# Editing a nanobody against a helix-turn-helix domain-containing protein

The target is a helix-turn-helix domain-containing protein: MYLTIEETAEYLSMPAAAVEKLVQQKKIRAIFDGEQYLIYKEQFKTHLEQMEKYKRLVEEVLNEPIPEDRDIKDED

The starting nanobody binder, numbered sequentially like the target: QVQLQESGGGLVQPGGSLRLSCAASGSLSDFNSVGWYRQAPGKQRELVAAIDDGGNTLYADSVKGRFTISRDNAKNTVYLQMNSLKPEDTAVYYCTATRGAKGKQYWGQGTQVTVSS

A model of the two together, with the target as the first chain:
Amino acid sequence: MYLTIEETAEYLSMPAAAVEKLVQQKKIRAIFDGEQYLIYKEQFKTHLEQMEKYKRLVEEVLNEPIPEDRDIKDED
Amino acid sequence: QVQLQESGGGLVQPGGSLRLSCAASGSLSDFNSVGWYRQAPGKQRELVAAIDDGGNTLYADSVKGRFTISRDNAKNTVYLQMNSLKPEDTAVYYCTATRGAKGKQYWGQGTQVTVSS
């Protein structure tokens, strides 16, 4: 089952911007369908354990973001 | 900057098979998603298949059961096995790789696939 970034954020109880950063950092696996990322829900297989893992990763990302090229640049 | 190079296109009879290959200059593991698009004359480019770093796949309904996407991380290559080809599959096929929070896509030059008797 595939979720959008917004649906994933709701599922994991975290901000959508944090999910986007986790996708950017490849901490969350996602497939791009030509318009948006789709996130396979089953990668969060142990519901409670995986939610705590991603909550800790979100705290790290929001406090100390990793620099990368912007994904809207033409030549990145 | 990544460079993507497709190969394996050509002319094939209906019902035939082709295997497309896409070699990347950078590591495919740097991307969230890799995949194949196609564009037929006079039509919009459409997604054919995509695969993430964990091996999960997405297919267009028109190709399900006939096409298989796979990746070989050791060869840094993604493949599209196309079976039971139909004239409607005639298009330029593009390899793509996608990364970043907003899904920036990188494109190959395309390879022509023509299905005709």

All structures and binding changes here are computed predictions, and none has been confirmed by measurement.

## Ser33 to Asp, Asp53 to Asn, Asn56 to Val

Should we expect these binder edits to boost binding? No, a decline is predicted.

In the starting design, Ser33 in CDR1 rests against target Ile31 and Phe32, hydrogen-bonding to the latter's backbone. In CDR2, Asp53 forms a salt bridge with target Lys26, and Asn56 lies against target Tyr40. The variant cannot be placed reliably on the target, so its contacts are unknown.

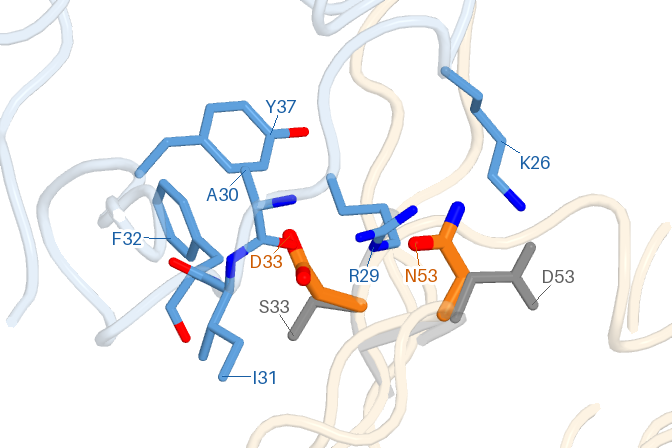
Ser33 to Asp and Asp53 to Asn on the earlier pose near target Lys26, Ile31 and Phe32, with old side chains gray, new ones orange and target residues blue. Only one of the repeated predictions is pictured each time, with dashes for its possible hydrogen bonds; some don't hold up in repeat predictions, and the text doesn't count them.

## Asp30 to Phe, Phe31 to Pro, Leu58 to Phe

Is this variant predicted to be affinity-enhancing, affinity-reducing or neutral? Affinity-reducing.

Asp30 grazes target Lys26, Phe31 hydrogen-bonds to it through the backbone, and Leu58 contacts target Ile31. No dependable pose emerges after the edits. Proline may constrain CDR1, or phenylalanine may crowd position 58.

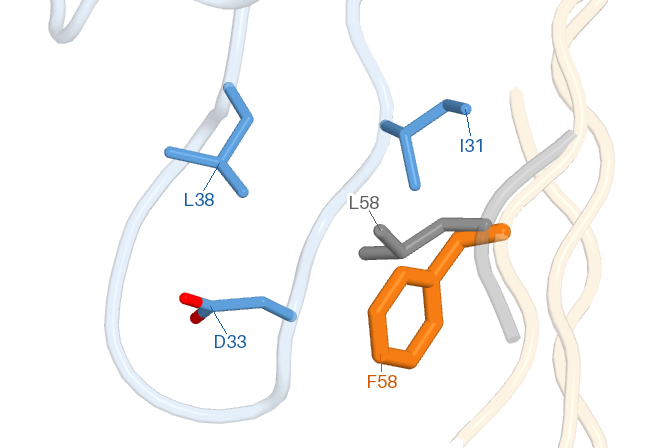
Leu58 to Phe on the earlier pose, near target Ile31, Asp33 and Leu38.

## Ile51 to Phe, Asp52 to Thr, Asp53 to Glu

True or false: this variant and the best design so far are predicted to bind about equally? False; the variant does worse.

Ile51 brushes target Ile31, while Asp52 sits against it. Glu53 keeps the charge that pairs with target Lys26, yet the variant's placement is uncertain. Reshaping three consecutive residues may distort CDR2.

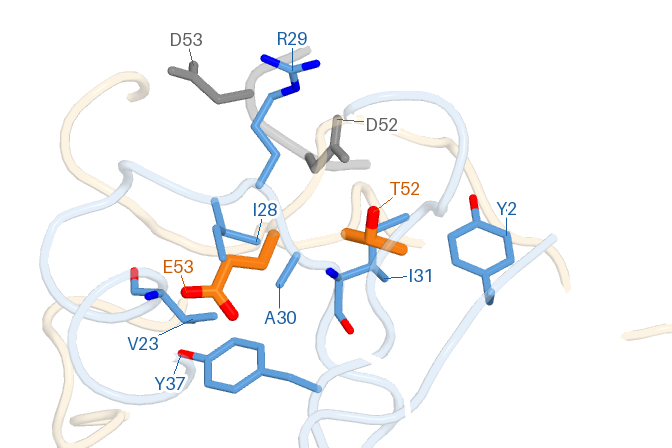
Asp52 to Thr and Asp53 to Glu on the earlier pose, near target Arg29 and Ile31.

## Asn32 to Glu, Gly54 to Asp

Should this pair strengthen binding? No, the model expects it to weaken.

Asn32 hydrogen-bonds to target Tyr37 and the backbone of target Val23, while Gly54 skims target Arg29. The variant has no reliable pose. Glutamate is longer than asparagine and lacks its side-chain hydrogen-bond donor, which could matter here.

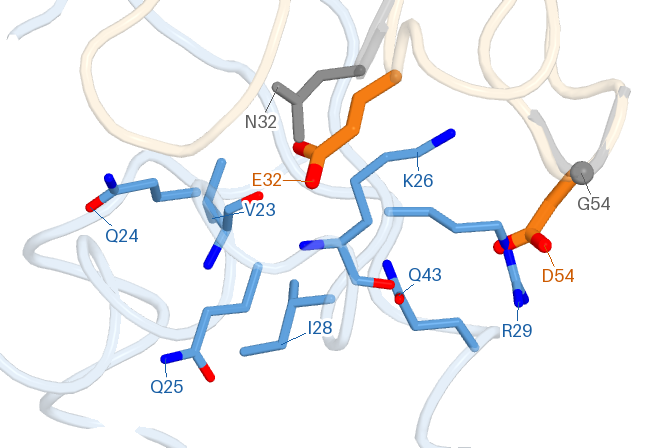
Asn32 to Glu and Gly54 to Asp on the earlier pose, near target Val23, Lys26 and Arg29.

## Asp53 to Asn

How would you classify this edit's predicted effect on affinity? Neutral.

Uncharged Asn53 gives up the salt bridge and only grazes target Lys26 and Arg29. A backbone hydrogen bond to that lysine shifts from binder Ser29 to binder Asp30. The salt bridge seems dispensable, perhaps because water competes for exposed charges. The starting design stays in place.

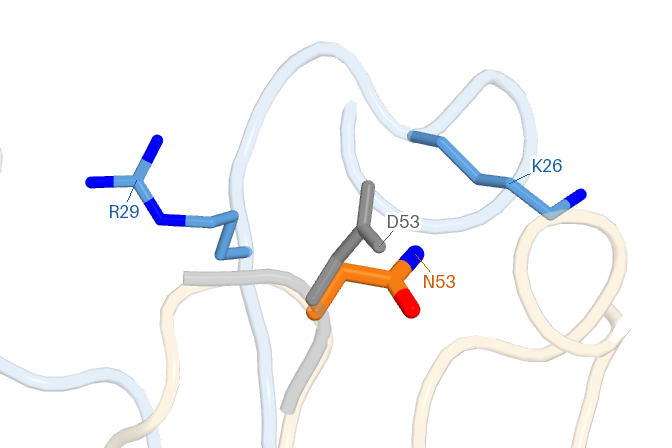
Asp53 to Asn beside target Lys26 and Arg29.

## Arg99 to Glu, Ala101 to Trp, Gly103 to Lys

Suppose this variant matches the best design so far in predicted binding: true or false? False; it falls behind.

In CDR3, Ala101 fits against the target helix at Glu20 and Gln24. Arg99 lightly touches target Tyr37 and Asp71, and Gly103 target Phe32 and Tyr37. With two small residues enlarged and a charge reversed, no trustworthy pose remains; crowding is one possible cause.

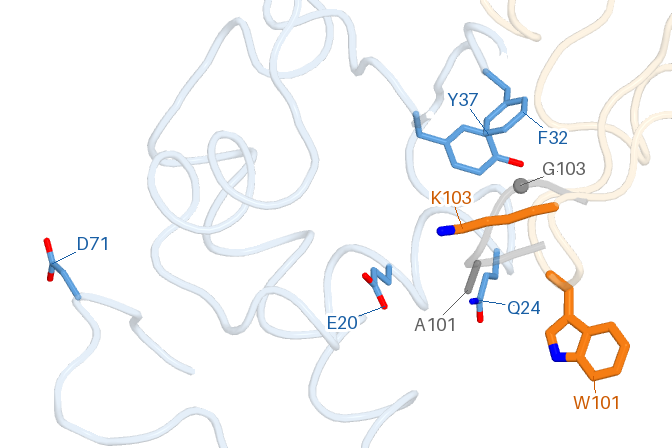
Ala101 to Trp and Gly103 to Lys near target Glu20, Gln24 and Phe32.

## Ile51 to Thr, Gly100 to Ser, Gln105 to Tyr

Is a boost in binding likely? No, the computation points to a decline.

Ile51 has little target contact, but Gly100's backbone hydrogen-bonds to target Tyr37, and Gln105 leans on target Phe32. The new contacts cannot be read with confidence. CDR3 may need glycine's flexibility at 100, though this step does not isolate it.

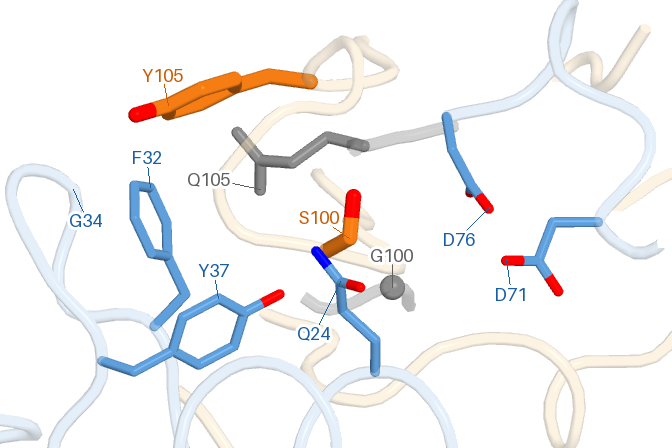
Gly100 to Ser and Gln105 to Tyr near target Phe32 and Tyr37.

## Ser29 to Asp

Does the model class this edit as enhancing, reducing or neutral for affinity? Neutral.

Position 29 hydrogen-bonds to target Lys26 through its backbone before and after, which may explain why the side chain matters little. Binder Asp53 stops packing against that lysine. The edit is not kept.

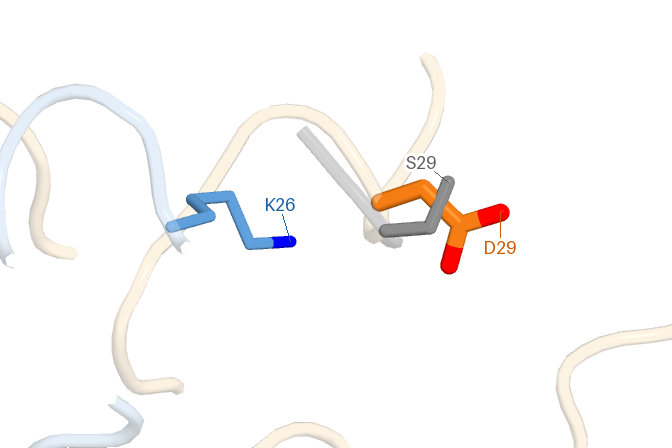
Ser29 to Asp beside target Lys26.

## Gly54 to Ser, Gly100 to Val, Gly103 to His

Predicted binding stays about the same: true or false? False; it weakens.

Of these glycines, only Gly100 hydrogen-bonds to the target, at Tyr37; the others make glancing contact. The variant's position is unresolved. Added side chains may prevent the turns these loops need.

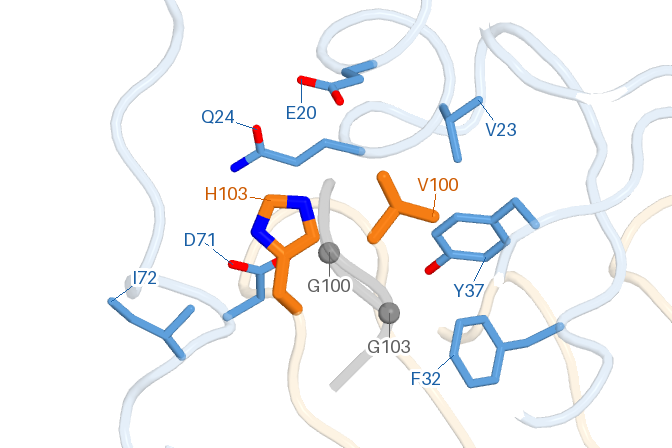
Gly100 to Val and Gly103 to His on the earlier pose, near target Phe32 and Tyr37.

## Gly54 to Ser, Ala101 to Ile

Should we look for tighter binding here? No, weaker binding is expected.

Again no reliable pose is found. Isoleucine, like tryptophan earlier, may be too large for Ala101's place against target Glu20 and Gln24, but losing the glycine near target Arg29 could also be responsible.

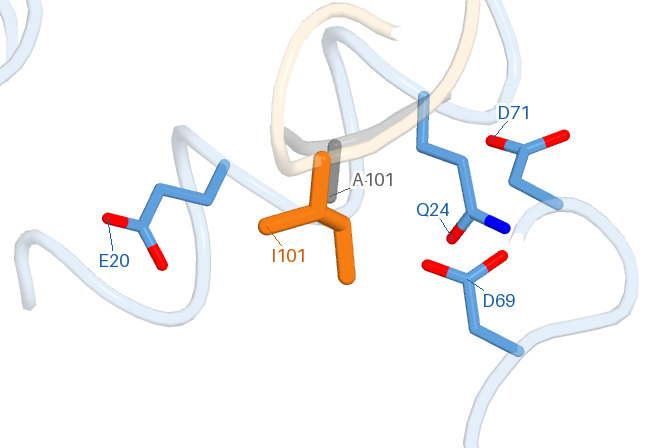
Ala101 to Ile near target Glu20 and Gln24.

## Ser33 to Asp, Asn56 to Val, Arg99 to Phe

Which predicted class fits: affinity-enhancing, affinity-reducing or neutral? Affinity-enhancing.

Asp33 retains serine's contact with target Ile31 and its hydrogen bond to the target Phe32 backbone, though it no longer packs against Phe32. Val56 reaches target Tyr2 as well as Tyr40, plausibly a good nonpolar match for their rings. Phe99 only brushes target Tyr37. Binder Asp52 gains a salt bridge to target Arg29, while binder Asp53 loses its packing against target Lys26.

This step cannot apportion the credit. All three edits carry forward in the new best design so far.

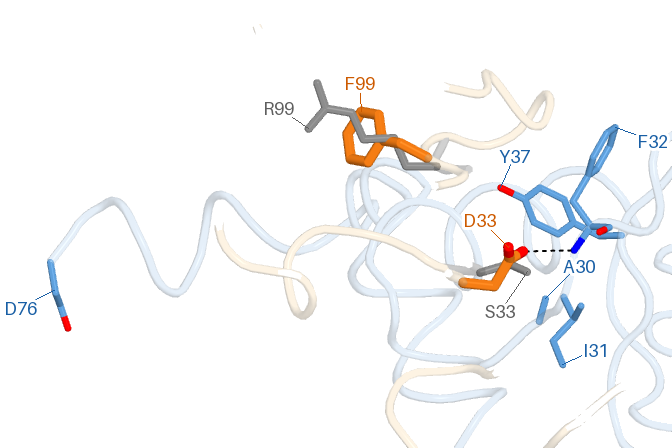
Ser33 to Asp and Arg99 to Phe near target Ile31, Phe32 and Tyr37.

## Asn32 to Val, Asp33 to Tyr, Leu58 to Ile

True or false: the model has this variant binding about as well as the best design so far? False; it does far worse.

Valine cannot make Asn32's side-chain hydrogen bonds, and tyrosine may overfill Asp33's place beside target Ile31. Isoleucine reshapes position 58, where leucine now touches target Tyr2 and Ile31. Without a dependable pose, the cause remains open.

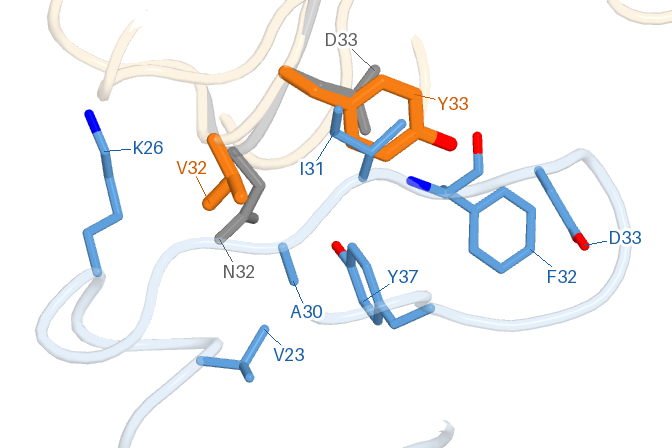
Asn32 to Val and Asp33 to Tyr on the earlier pose, near target Val23, Ile31 and Tyr37.

## Asp33 to Thr, Val56 to Asp, Thr57 to Ala

Should these edits improve binding? No, a steep decline is predicted.

The variant cannot be positioned with confidence. Aspartate puts a charge where Val56 meets target Tyr2 and Tyr40, a plausible penalty. Branched threonine may also fit poorly at 33. Thr57 bonds to target Tyr2 through its backbone, which alanine could in principle preserve.

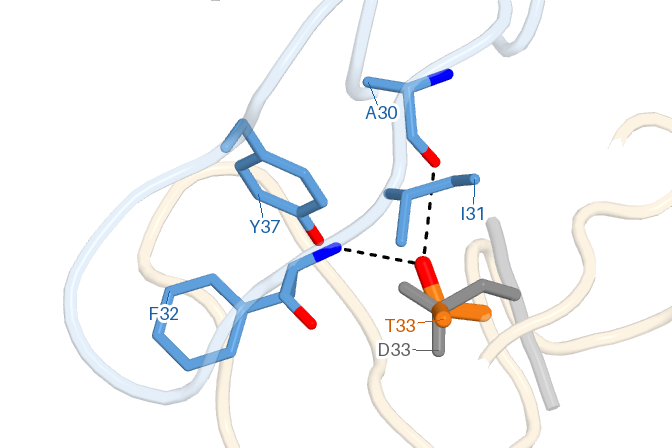
Asp33 to Thr near target Ile31 and Phe32.

## Asp33 to Trp, Gly103 to Ala

Is the computed effect on affinity enhancing, reducing or neutral? Reducing, by a wide margin.

No convincing pose results. As with tyrosine, a large ring at 33 may obstruct the close approach to target Ile31 and Phe32. Gly103 makes only slight contact, but its flexibility could matter too.

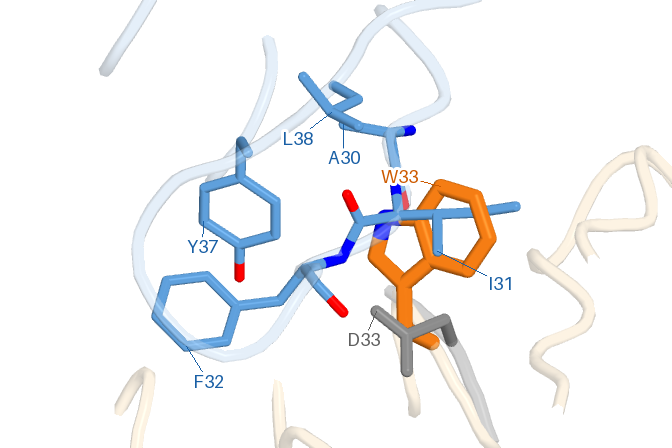
Asp33 to Trp on the earlier pose, near target Ile31, Phe32 and Tyr37.

## Asp53 to Asn

On the current background, this edit leaves predicted binding about equal: true or false? False; the variant binds better in the model.

Asn53 again trades the salt bridge for light contact with target Lys26 and Arg29. Binder Ser29 and Phe31 also lose their backbone hydrogen bonds to that lysine. These losses do not explain the gain, but the edit, neutral earlier, is now kept.

This design differs from the first step's variant only by Arg99 to Phe. Phe99 therefore appears important in this combination, despite its slight contact.

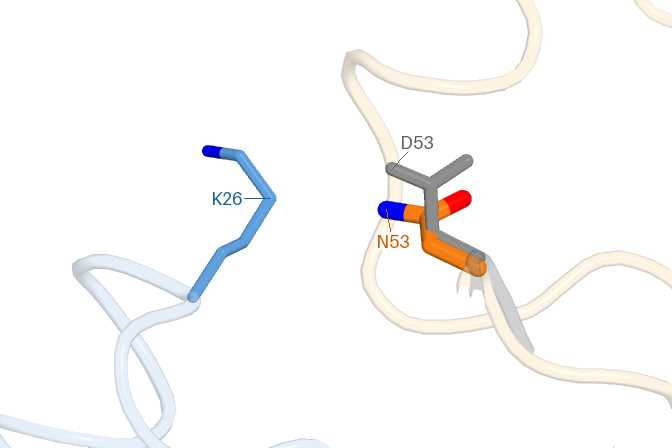
Asp53 to Asn beside target Lys26.

## Leu28 to Ile, Lys104 to Glu

Should we expect this pair to boost binding? Yes, a boost is predicted.

Neither position contacts the target steadily, just before or after this step. Binder Leu58 gains contact with target Asp33, while binder Gln105 loses contact with target Phe32. The contacts offer no clear explanation; loop shape or overall charge may contribute. Both edits are kept.

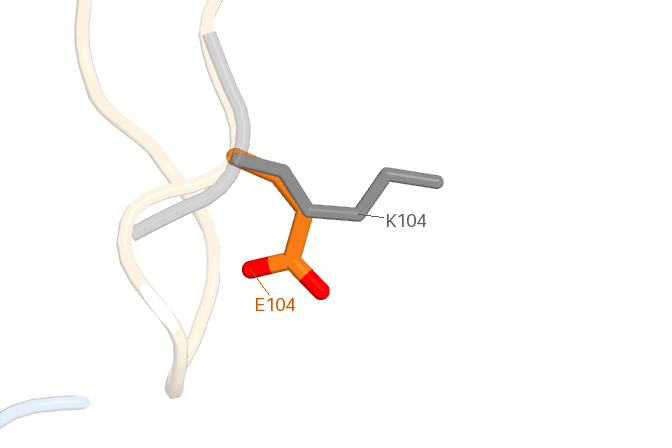
Leu28 to Ile accompanies the edit shown, Lys104 to Glu, which has no target residue close enough to draw.

## What this target wants from a binder

The best design overall combines Ile28, Asp33, Asn53, Val56, Phe99 and Glu104: QVQLQESGGGLVQPGGSLRLSCAASGSISDFNDVGWYRQAPGKQRELVAAIDNGGVTLYADSVKGRFTISRDNAKNTVYLQMNSLKPEDTAVYYCTATFGAKGEQYWGQGTQVTVSS

It is predicted to bind far better than the start, with moderate confidence in its interface.

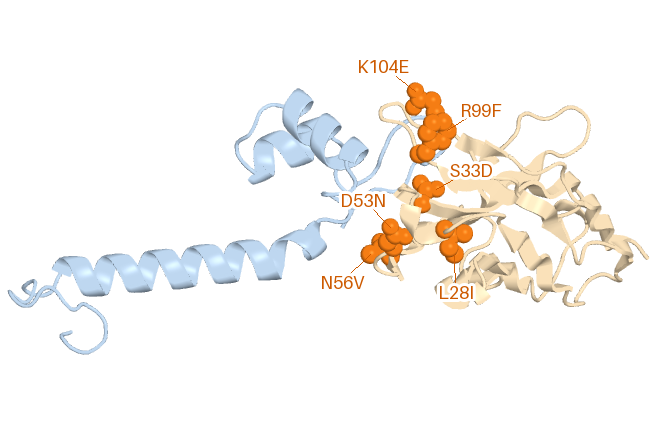
The final complex, with the target pale blue, the binder pale orange and side chains that differ from the start as orange spheres.

The predictions favor a binder that covers target Ile31 to Tyr37. In CDR1, that means compact polar residues: Asn32 hydrogen-bonds to target Tyr37, and Asp33 to the target Phe32 backbone. Framework residues Tyr37 and Leu47 meet target Gly34 and Asp33, respectively.

In CDR2, the predictions favor acidic Asp52 against target Arg29, neutral Asn53, and nonpolar Val56 and Leu58, which between them cover target Tyr2, Ile31 and Tyr40. Thr57 adds a backbone hydrogen bond to target Tyr2. A salt bridge to target Lys26 appears unnecessary.

In CDR3, they favor Phe99 among small residues: Thr98 against target Phe32 and Tyr37, Gly100 bonding to target Tyr37, and Ala101 against target Gln24.

They disfavor variants that replace binder Asn32, put bulk at 33 or 101, charge position 56, or remove the glycines at 54, 100 and 103. These cautions are tentative, since each comes from edits made in combination.